A phenylalanine on a loop marks one end of the site on this target, a four helix bundle protein. From there, a largely hydrophobic surface runs along the helices toward charged residues, and two helices of an 84-residue minibinder lie against it.

Target sequence: MPFPFEKLDVYHRALSLVDEANKLSLTLKNNVPFSMLDQMNRAALSVPLNISEGCGRWGAKDHIHFFRISRGLVFELVPLIQILQKGGFINSITYQKIYGDLQAIAQMFTGLINSLERKLPVHAT

Starting binder: NKAAVERILRATFGAIRGLVRKYQRLKEEGSDDKDLQEAIANSVQKLIDLAADVLTQAKANKVDLKGLRKQLKALQAEFKKIQN

Folding the sequences together gives this model.
């Protein structure tokens, strides 16, 4: 039987984001400081890990908490790819693809959080 | 290479300034979106730490970025004030 988080589209999108970050890091490895690429890769990897952590808990509040952590990591990735574009390290096509992926993933987290908040007694809103 | 490091640092400072201004606007507007405020604050601090790391590595490779170090310290001080 699959784990509960494997049923979430956002989890699979997050895994694709990890792959995108790794591939980008390999192309930039000789031109961008390691610490920036390392921070990008660690933030990307933490997105699906926090999804799975939240789904390993039994309460809706724990799911919401970890989805918020994951969305925050997506928000952290945005300025990193914008720095790479402004510095001339990635072209507009690459930037727009990754930005669009980040935006879509963040919107999926927002939808999941809102859906779970509506299910909470009394204080869901 | 020195030119690539300078481009990264200047772009990073631009990103820090933009995020600090956004953080200030959210606080001034009375936003209750704590998740966004926290994410911006975390991003600012991580970018400051990243810029410090890059500057340290640049000094080791004989790249002198003294003016940028001063700007980074000013950004860190400014951000600490608005978090209070």
């Amino acid at each position: 039987m699959p784990f509960p988080f494997e049923k979430l589209d956002v989890y699979h999108r997050a895994l694709s984001l990890v792959d995108e970050a790794n591939k980008l890091s390999l192309t930039l490895k000789n031109n961008v400081p390691f610490s920036m690429l390392d921070q990008m890769n660690r933030a990307a990897l933490s997105v699906p890990l926090n999804i799975s952590e939240g789904c390993g808990r039994w309460g809706a509040k724990d799911h919401i908490h970890f989805f918020r952590i994951s969305r925050g990591l997506v928000f952290e990735l945005v300025p990193l790819i914008q720095i790479l574009q402004k510095g001339g390290f990635i072209n507009s096509i690459t930037y727009q693809k990754i930005y669009g992926d980040l935006q879509a993933i963040a919107q999926m987290f927002t939808g999941l959080i809102n859906s779970l908040e509506r299910k909470l007694p009394v204080h869901a809103t | 290479n020195k030119a690539a490091v300078e481009r990264i640092l200047r772009a990073t400072f631009g990103a820090i300034r933009g995020l600090v201004r956004k953080y200030q606007r959210l606080k001034e507007e009375g936003s209750d979106d704590k998740d966004l405020q926290e994410a911006i604050a975390n991003s600012v601090q991580k970018l400051i730490d990243l810029a410090a790391d890059v500057l340290t590595q640049a000094k080791a490779n004989k790249v002198d970025l003294k003016g940028l170090r001063k700007q980074l310290k000013a950004l860190q001080a400014e951000f600490k004030k608005i978090q209070n």

None of these binders has been made or assayed, so every structure and outcome is a prediction. Each mutant is compared with the template, the best binder so far, and all mutations are in the binder.

## Positions 7, 8 and 39

What follows from arginine 7 to lysine, isoleucine 8 to leucine and alanine 39 to tyrosine? Arg7 hydrogen-bonds to the target's Gly87 backbone, Ile8 meets its Pro33, Met36 and Phe89, and Ala39 its Phe75.

The predicted loss is large. Tyr39 gains a backbone hydrogen bond and Leu8 keeps its partners, but Lys7 only grazes Gly87, perhaps lacking arginine's reach.

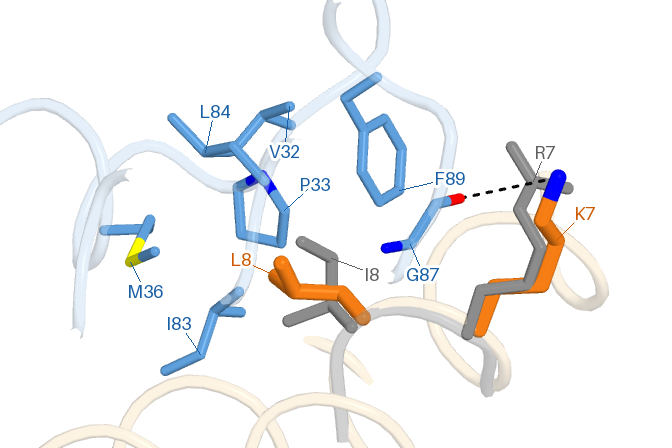
Isoleucine 8 to leucine and arginine 7 to lysine near Pro33, Gly87 and Phe89, with old side chains gray, new ones orange and target residues blue. Each close-up shows one of several predicted models, with close polar atoms joined by dashes; the text follows the consensus of the predictions, so the two can differ.

## Positions 7, 36 and 54

How about arginine 7 to tryptophan, leucine 36 to methionine and valine 54 to methionine? The originals touch the target's Gly87, Phe75 and Pro33, respectively.

This mutant comes out behind in the prediction. Trp7 spreads across more target surface without the hydrogen bond, and Met36 finds no steady partner. Either loss could matter.

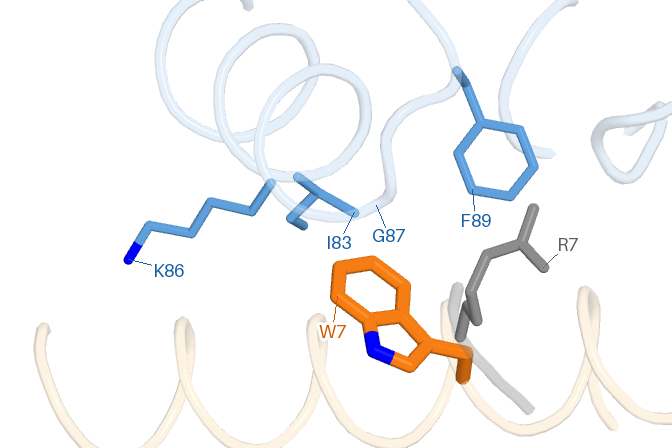
Arginine 7 to tryptophan beside target Ile83, Lys86, Gly87 and Phe89.

## Positions 47 and 53

On the second helix, Leu47 rests on the target's Ile83 and Asp53 brushes its Ser35. What do leucine 47 to phenylalanine and aspartate 53 to glutamate do?

They are predicted to impair binding greatly. Phe47 adds target Pro79 and Leu80, yet binder positions 35 and 39 lose contacts, suggesting that added bulk shifts the helix.

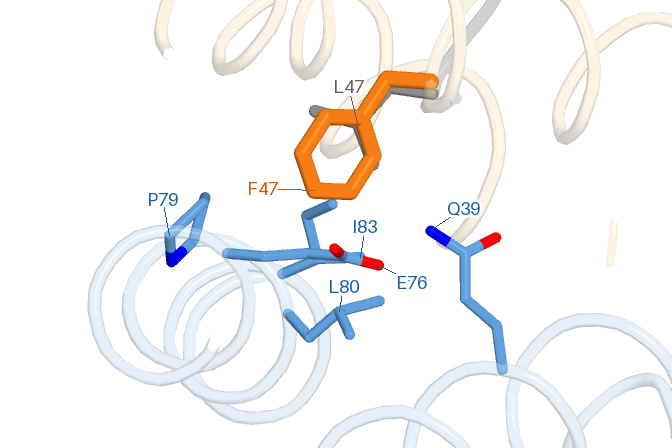
Leucine 47 to phenylalanine near target Pro79, Leu80 and Ile83.

## Positions 35 and 43

Asp35 forms salt bridges with the target's Arg68 and Arg71, while Ser43 skims its Glu76 and Pro79. Where do aspartate 35 to phenylalanine and serine 43 to isoleucine lead?

The pair comes out ahead in the prediction and becomes the template. Phe35 lies against Arg68, and Ile43 against target Phe75 and Glu76. The new nonpolar packing may outweigh the lost salt bridges.

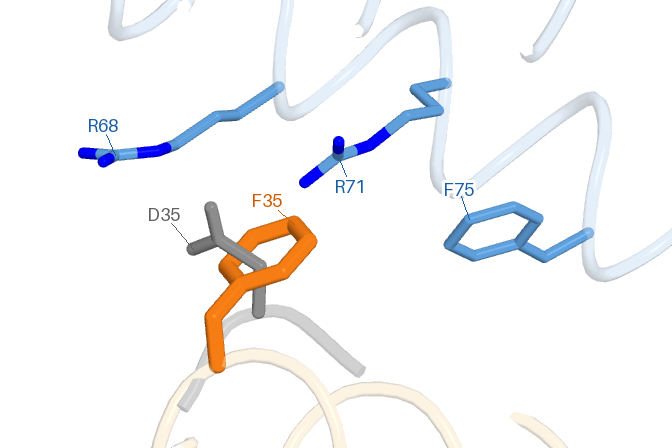
Aspartate 35 to phenylalanine beside target Arg68, Arg71 and Phe75.

## Positions 35 and 50

What about phenylalanine 35 to glutamine with leucine 50 to tyrosine? Phe35 covers the target's Arg68, and Leu50 its Ser35 and Met36.

A large predicted loss follows, and the binder cannot be placed with confidence. There are no dependable contacts to explain why.

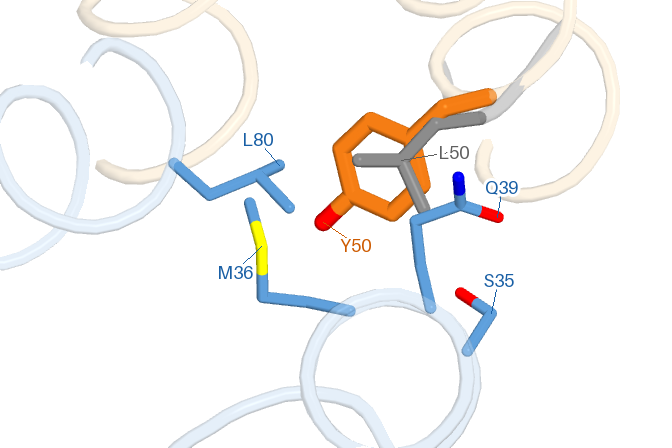
Leucine 50 to tyrosine near target Ser35, Met36 and Gln39.

## Positions 8, 53 and 54

How do isoleucine 8 to phenylalanine, aspartate 53 to alanine and valine 54 to serine fare? Ile8 meets the target's Val32, Pro33 and Phe89, Asp53 grazes its Ser35, and Val54 touches its Pro33.

They are predicted to impair binding. Phe8 reaches more residues and Ser54 hydrogen-bonds to Ser35, but the binder's Ala4 leaves Phe89, possibly displaced by the ring.

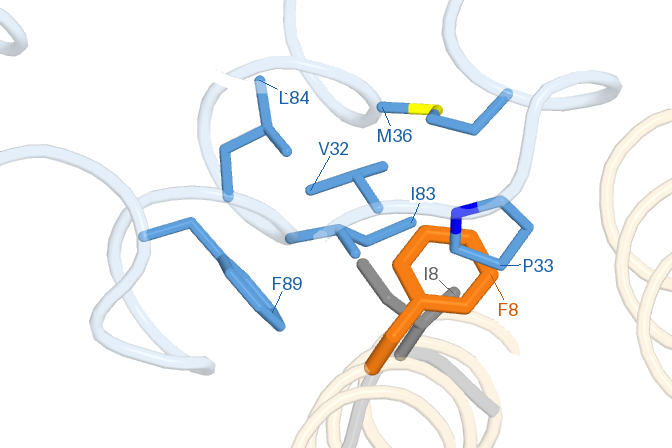
Isoleucine 8 to phenylalanine among target Val32, Pro33, Met36 and Phe89.

## Positions 7, 15 and 43

Arg7 binds the target's Gly87, Ala15 sits on its Ile83, and Ile43 on its Phe75 and Glu76. What comes of arginine 7 to lysine, alanine 15 to methionine and isoleucine 43 to leucine?

The mutant falls far behind in the prediction. Lys7 lacks the hydrogen bond, Met15 extends to target Pro79 and Gln82, and Leu43 trades both partners for Pro79. Branching may matter at 43.

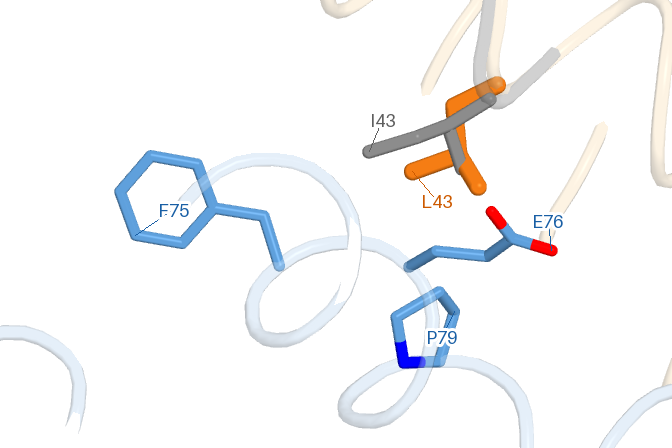
Isoleucine 43 to leucine near target Phe75, Glu76 and Pro79.

## Positions 4, 8 and 47

What if we combine alanine 4 to isoleucine, isoleucine 8 to leucine and leucine 47 to tyrosine? The first two originals share the target's Phe89, while Leu47 only brushes its Pro79, Leu80 and Ile83.

Binding is predicted to suffer badly. Tyr47 hydrogen-bonds to the target backbone at Glu76 and Leu80, while the binder's Arg7 leaves Phe89. The extra bonds may not compensate for a poorer fit.

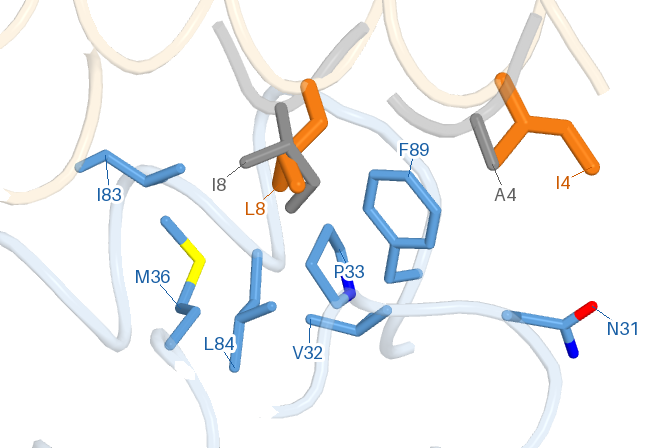
Isoleucine 8 to leucine and alanine 4 to isoleucine near target Pro33 and Phe89.

## Positions 43 and 54

Ile43 spans the target's Phe75 and Glu76, and Val54 meets its Pro33. What is the effect of isoleucine 43 to valine and valine 54 to threonine?

It is a predicted loss, although Thr54 hydrogen-bonds to target Ser35. Val43, one carbon shorter, no longer reaches Phe75, so length probably matters too.

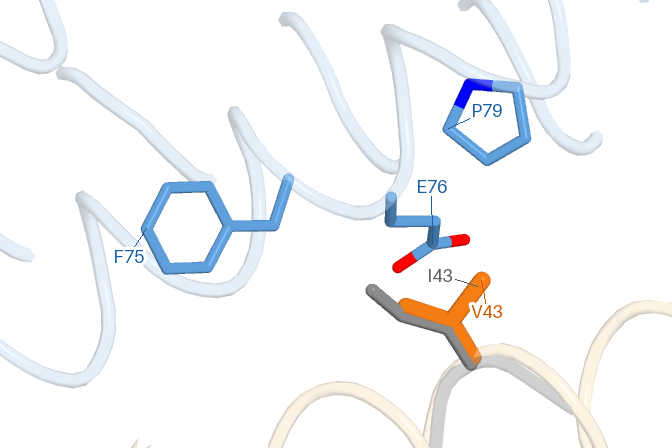
Isoleucine 43 to valine near target Phe75 and Glu76.

## Positions 4, 13 and 14

What happens with alanine 4 to lysine, phenylalanine 13 to asparagine and glycine 14 to glutamate? Of these, only Ala4 steadily touches the target, at Phe89.

The result is a predicted gain, and all three enter the template. Lys4 keeps Phe89 and hydrogen-bonds to target Asn31. The other two remain off the interface but may help the helix, so the credit cannot be assigned.

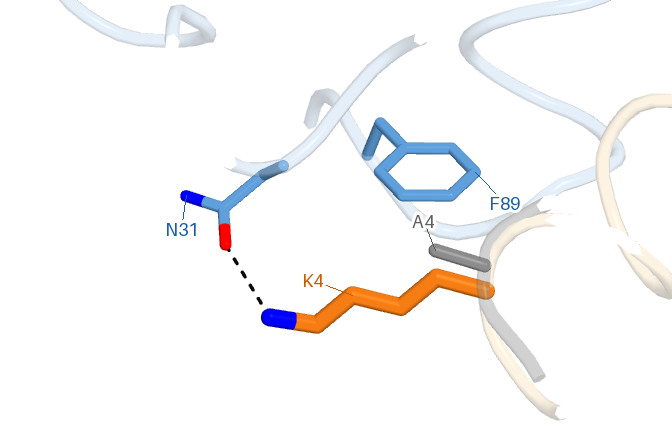
Alanine 4 to lysine beside target Asn31 and Phe89.

## Positions 11, 19 and 60

Ala11 touches the target's Ile83 and Lys86, Leu19 its Pro79, and Ala60 nothing steadily. How do alanine 11 to leucine, leucine 19 to tyrosine and alanine 60 to lysine compare?

They are predicted to improve binding and are carried forward. Each keeps the same partners, but Leu11 and Tyr19 may cover them more fully. The binder's Lys46 also gains a backbone hydrogen bond with target Gln39.

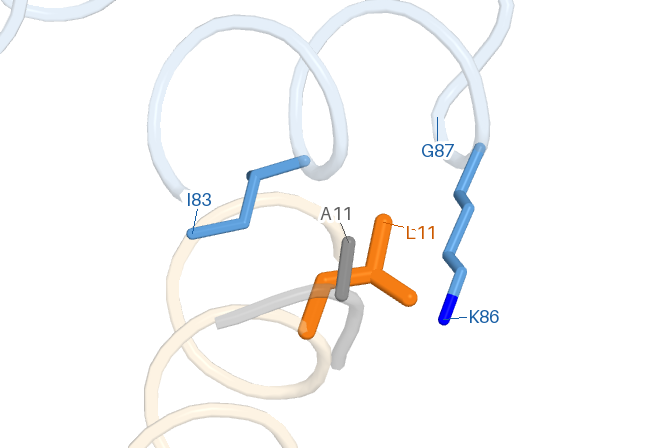
Alanine 11 to leucine beside target Ile83 and Lys86.

## Positions 11 and 53

What do we expect from leucine 11 to aspartate and aspartate 53 to serine? Leu11 lies on the target's Ile83 and Lys86, and Asp53 skims its Ser35.

The prediction puts this mutant behind. Asp11 forms a salt bridge with Lys86 and Ser53 hydrogen-bonds to Ser35, but position 11 loses Ile83, which may be the more valuable contact.

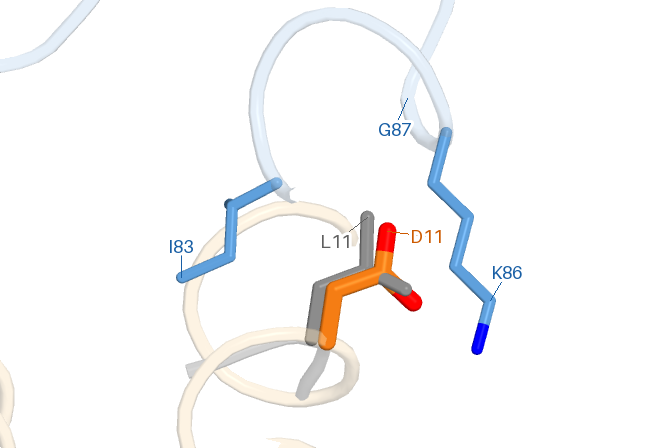
Leucine 11 to aspartate beside target Ile83 and Lys86.

## Positions 11 and 46

And leucine 11 to tryptophan with lysine 46 to arginine? Leu11 covers the target's Ile83 and Lys86, while Lys46 forms a salt bridge with its Glu76.

Predicted binding is about level, and the template stays. Trp11 keeps both partners and hydrogen-bonds to the Lys86 backbone, while Arg46 touches Glu76 without the bridge. The effects may cancel.

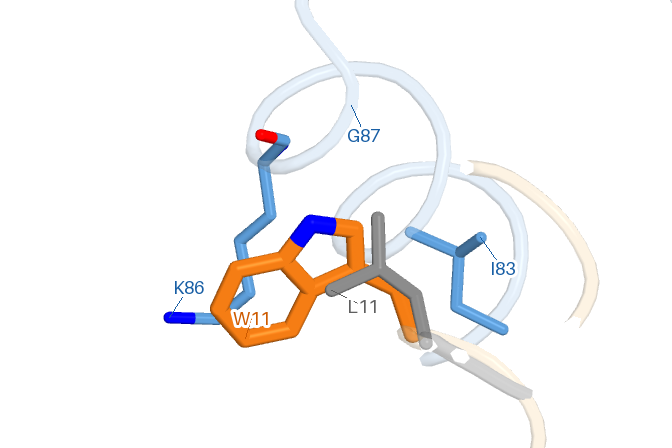
Leucine 11 to tryptophan beside target Ile83, Lys86 and Gly87.

## Positions 8, 12 and 35

Ile8 meets the target's Pro33, Met36 and Phe89, Thr12 grazes its Ile83, and Phe35 rests on its Arg68. What follows from isoleucine 8 to phenylalanine, threonine 12 to arginine and phenylalanine 35 to tyrosine?

The predicted loss is severe, and no reliable binding arrangement emerges. All three side chains grow, so crowding is possible, but contacts cannot confirm it.

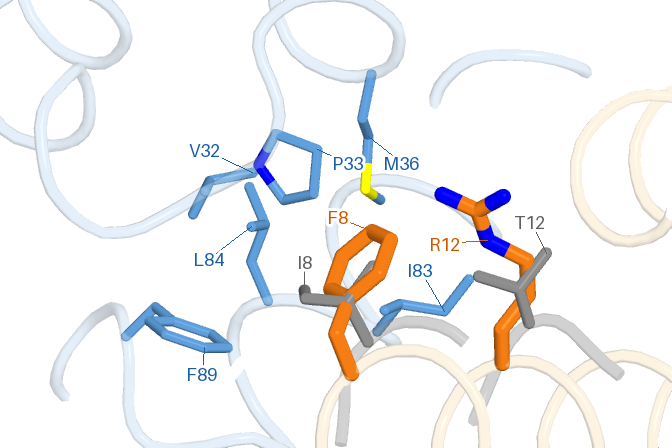
Isoleucine 8 to phenylalanine and threonine 12 to arginine near target Met36, Ile83 and Phe89.

## Positions 8 and 50

How does isoleucine 8 to leucine pair with leucine 50 to tyrosine? Both originals touch the target's Met36, from opposite helices of the binder.

The pair comes out far behind in the prediction. Both keep their partners, though the binder's Leu11 loses target Ile83. The contacts explain little of so large a drop.

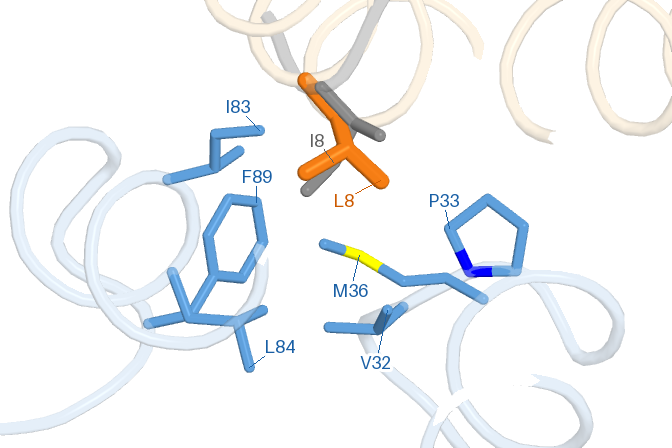
Isoleucine 8 to leucine among target Pro33, Met36 and Phe89.

## Positions 11, 46 and 53

Leu11 touches the target's Ile83 and Lys86, Lys46 bonds with its Gln39 and Glu76, and Asp53 brushes its Ser35. What about leucine 11 to valine, lysine 46 to tyrosine and aspartate 53 to serine?

They are predicted to impair binding sharply. Val11 keeps its partners, but Tyr46 exchanges both polar bonds for packing on Glu76 and Leu80. The binder's Ile43 loses Glu76, perhaps crowded out.

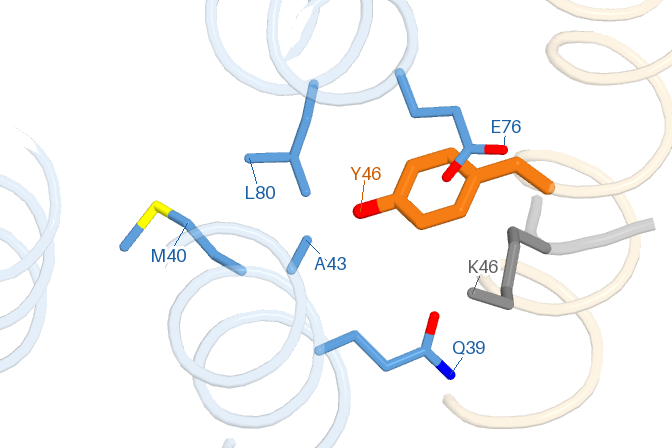
Lysine 46 to tyrosine near target Gln39, Glu76 and Leu80.

## Positions 39, 46 and 54

Where do alanine 39 to glycine, lysine 46 to alanine and valine 54 to leucine take us? The originals meet the target's Phe75, Glu76 and Pro33, respectively.

They bring a predicted loss. Leu54 keeps Pro33, but Gly39 loses Phe75 and Ala46 cannot form the salt bridge. Both truncations plausibly contribute.

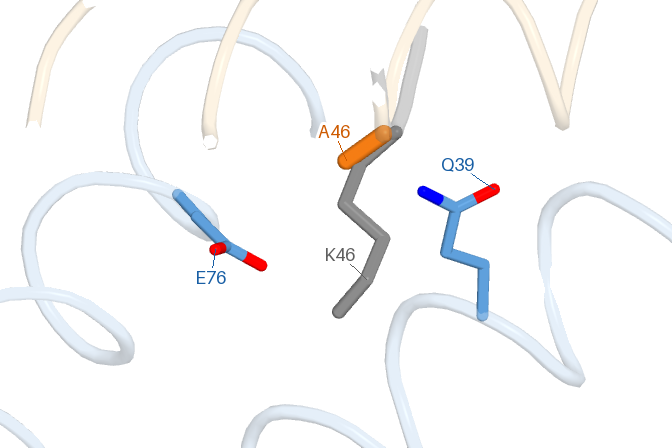
Lysine 46 to alanine near target Gln39 and Glu76.

## Positions 8 and 47

Ile8 sits among the target's Pro33, Met36 and Phe89, and Leu47 on its Pro79. What do isoleucine 8 to valine and leucine 47 to phenylalanine give?

The mutant trails in the prediction. Val8 keeps its partners and Phe47 adds target Leu80 and Ile83, but the binder's Lys46 loses its bond with target Gln39. Again, a ring at 47 may disturb its neighbors.

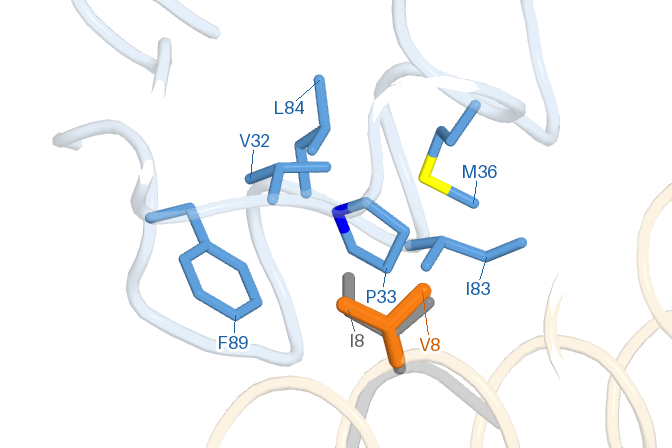
Isoleucine 8 to valine among target Pro33, Met36 and Phe89.

## What the target favors

The best design is the template formed at positions 11, 19 and 60. It comes out far ahead of the start in the prediction, with a confidently modelled interface.

Final binder: NKAKVERILRLTNEAIRGYVRKYQRLKEEGSDDKFLQEAIANIVQKLIDLAADVLTQAKKNKVDLKGLRKQLKALQAEFKKIQN

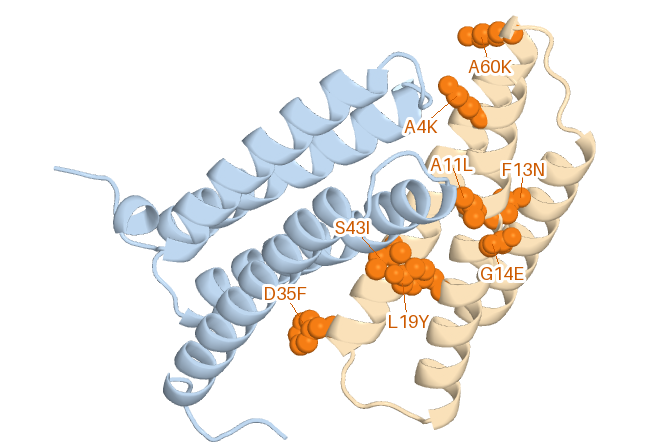
The final complex, with the target pale blue, the binder pale orange and side chains that differ from the start as orange spheres.

Since mutations always come in groups, the preferences are inferred. On the binder's first helix, the predictions favor Lys4 and Arg7 for hydrogen bonds to the target's Asn31 and Gly87, and isoleucine at 8 against its Pro33, Met36 and Phe89. They favor a sizable nonpolar residue at 11 over target Ile83, with Ala15 alongside and Tyr19 on target Pro79.

On the second helix, they favor Phe35 against the target's Arg68, Ala39 and Ile43 against its Phe75, and Lys46 paired with its Glu76. The binder's Leu47, Leu50 and Val54 complete a row of aliphatic side chains.

The predictions discourage rings at binder positions 8, 47 and 50, leucine at 8, loss of Arg7, and polar residues at 11 or 54. On this surface, they appear to reward a well-fitting shape more than an extra contact.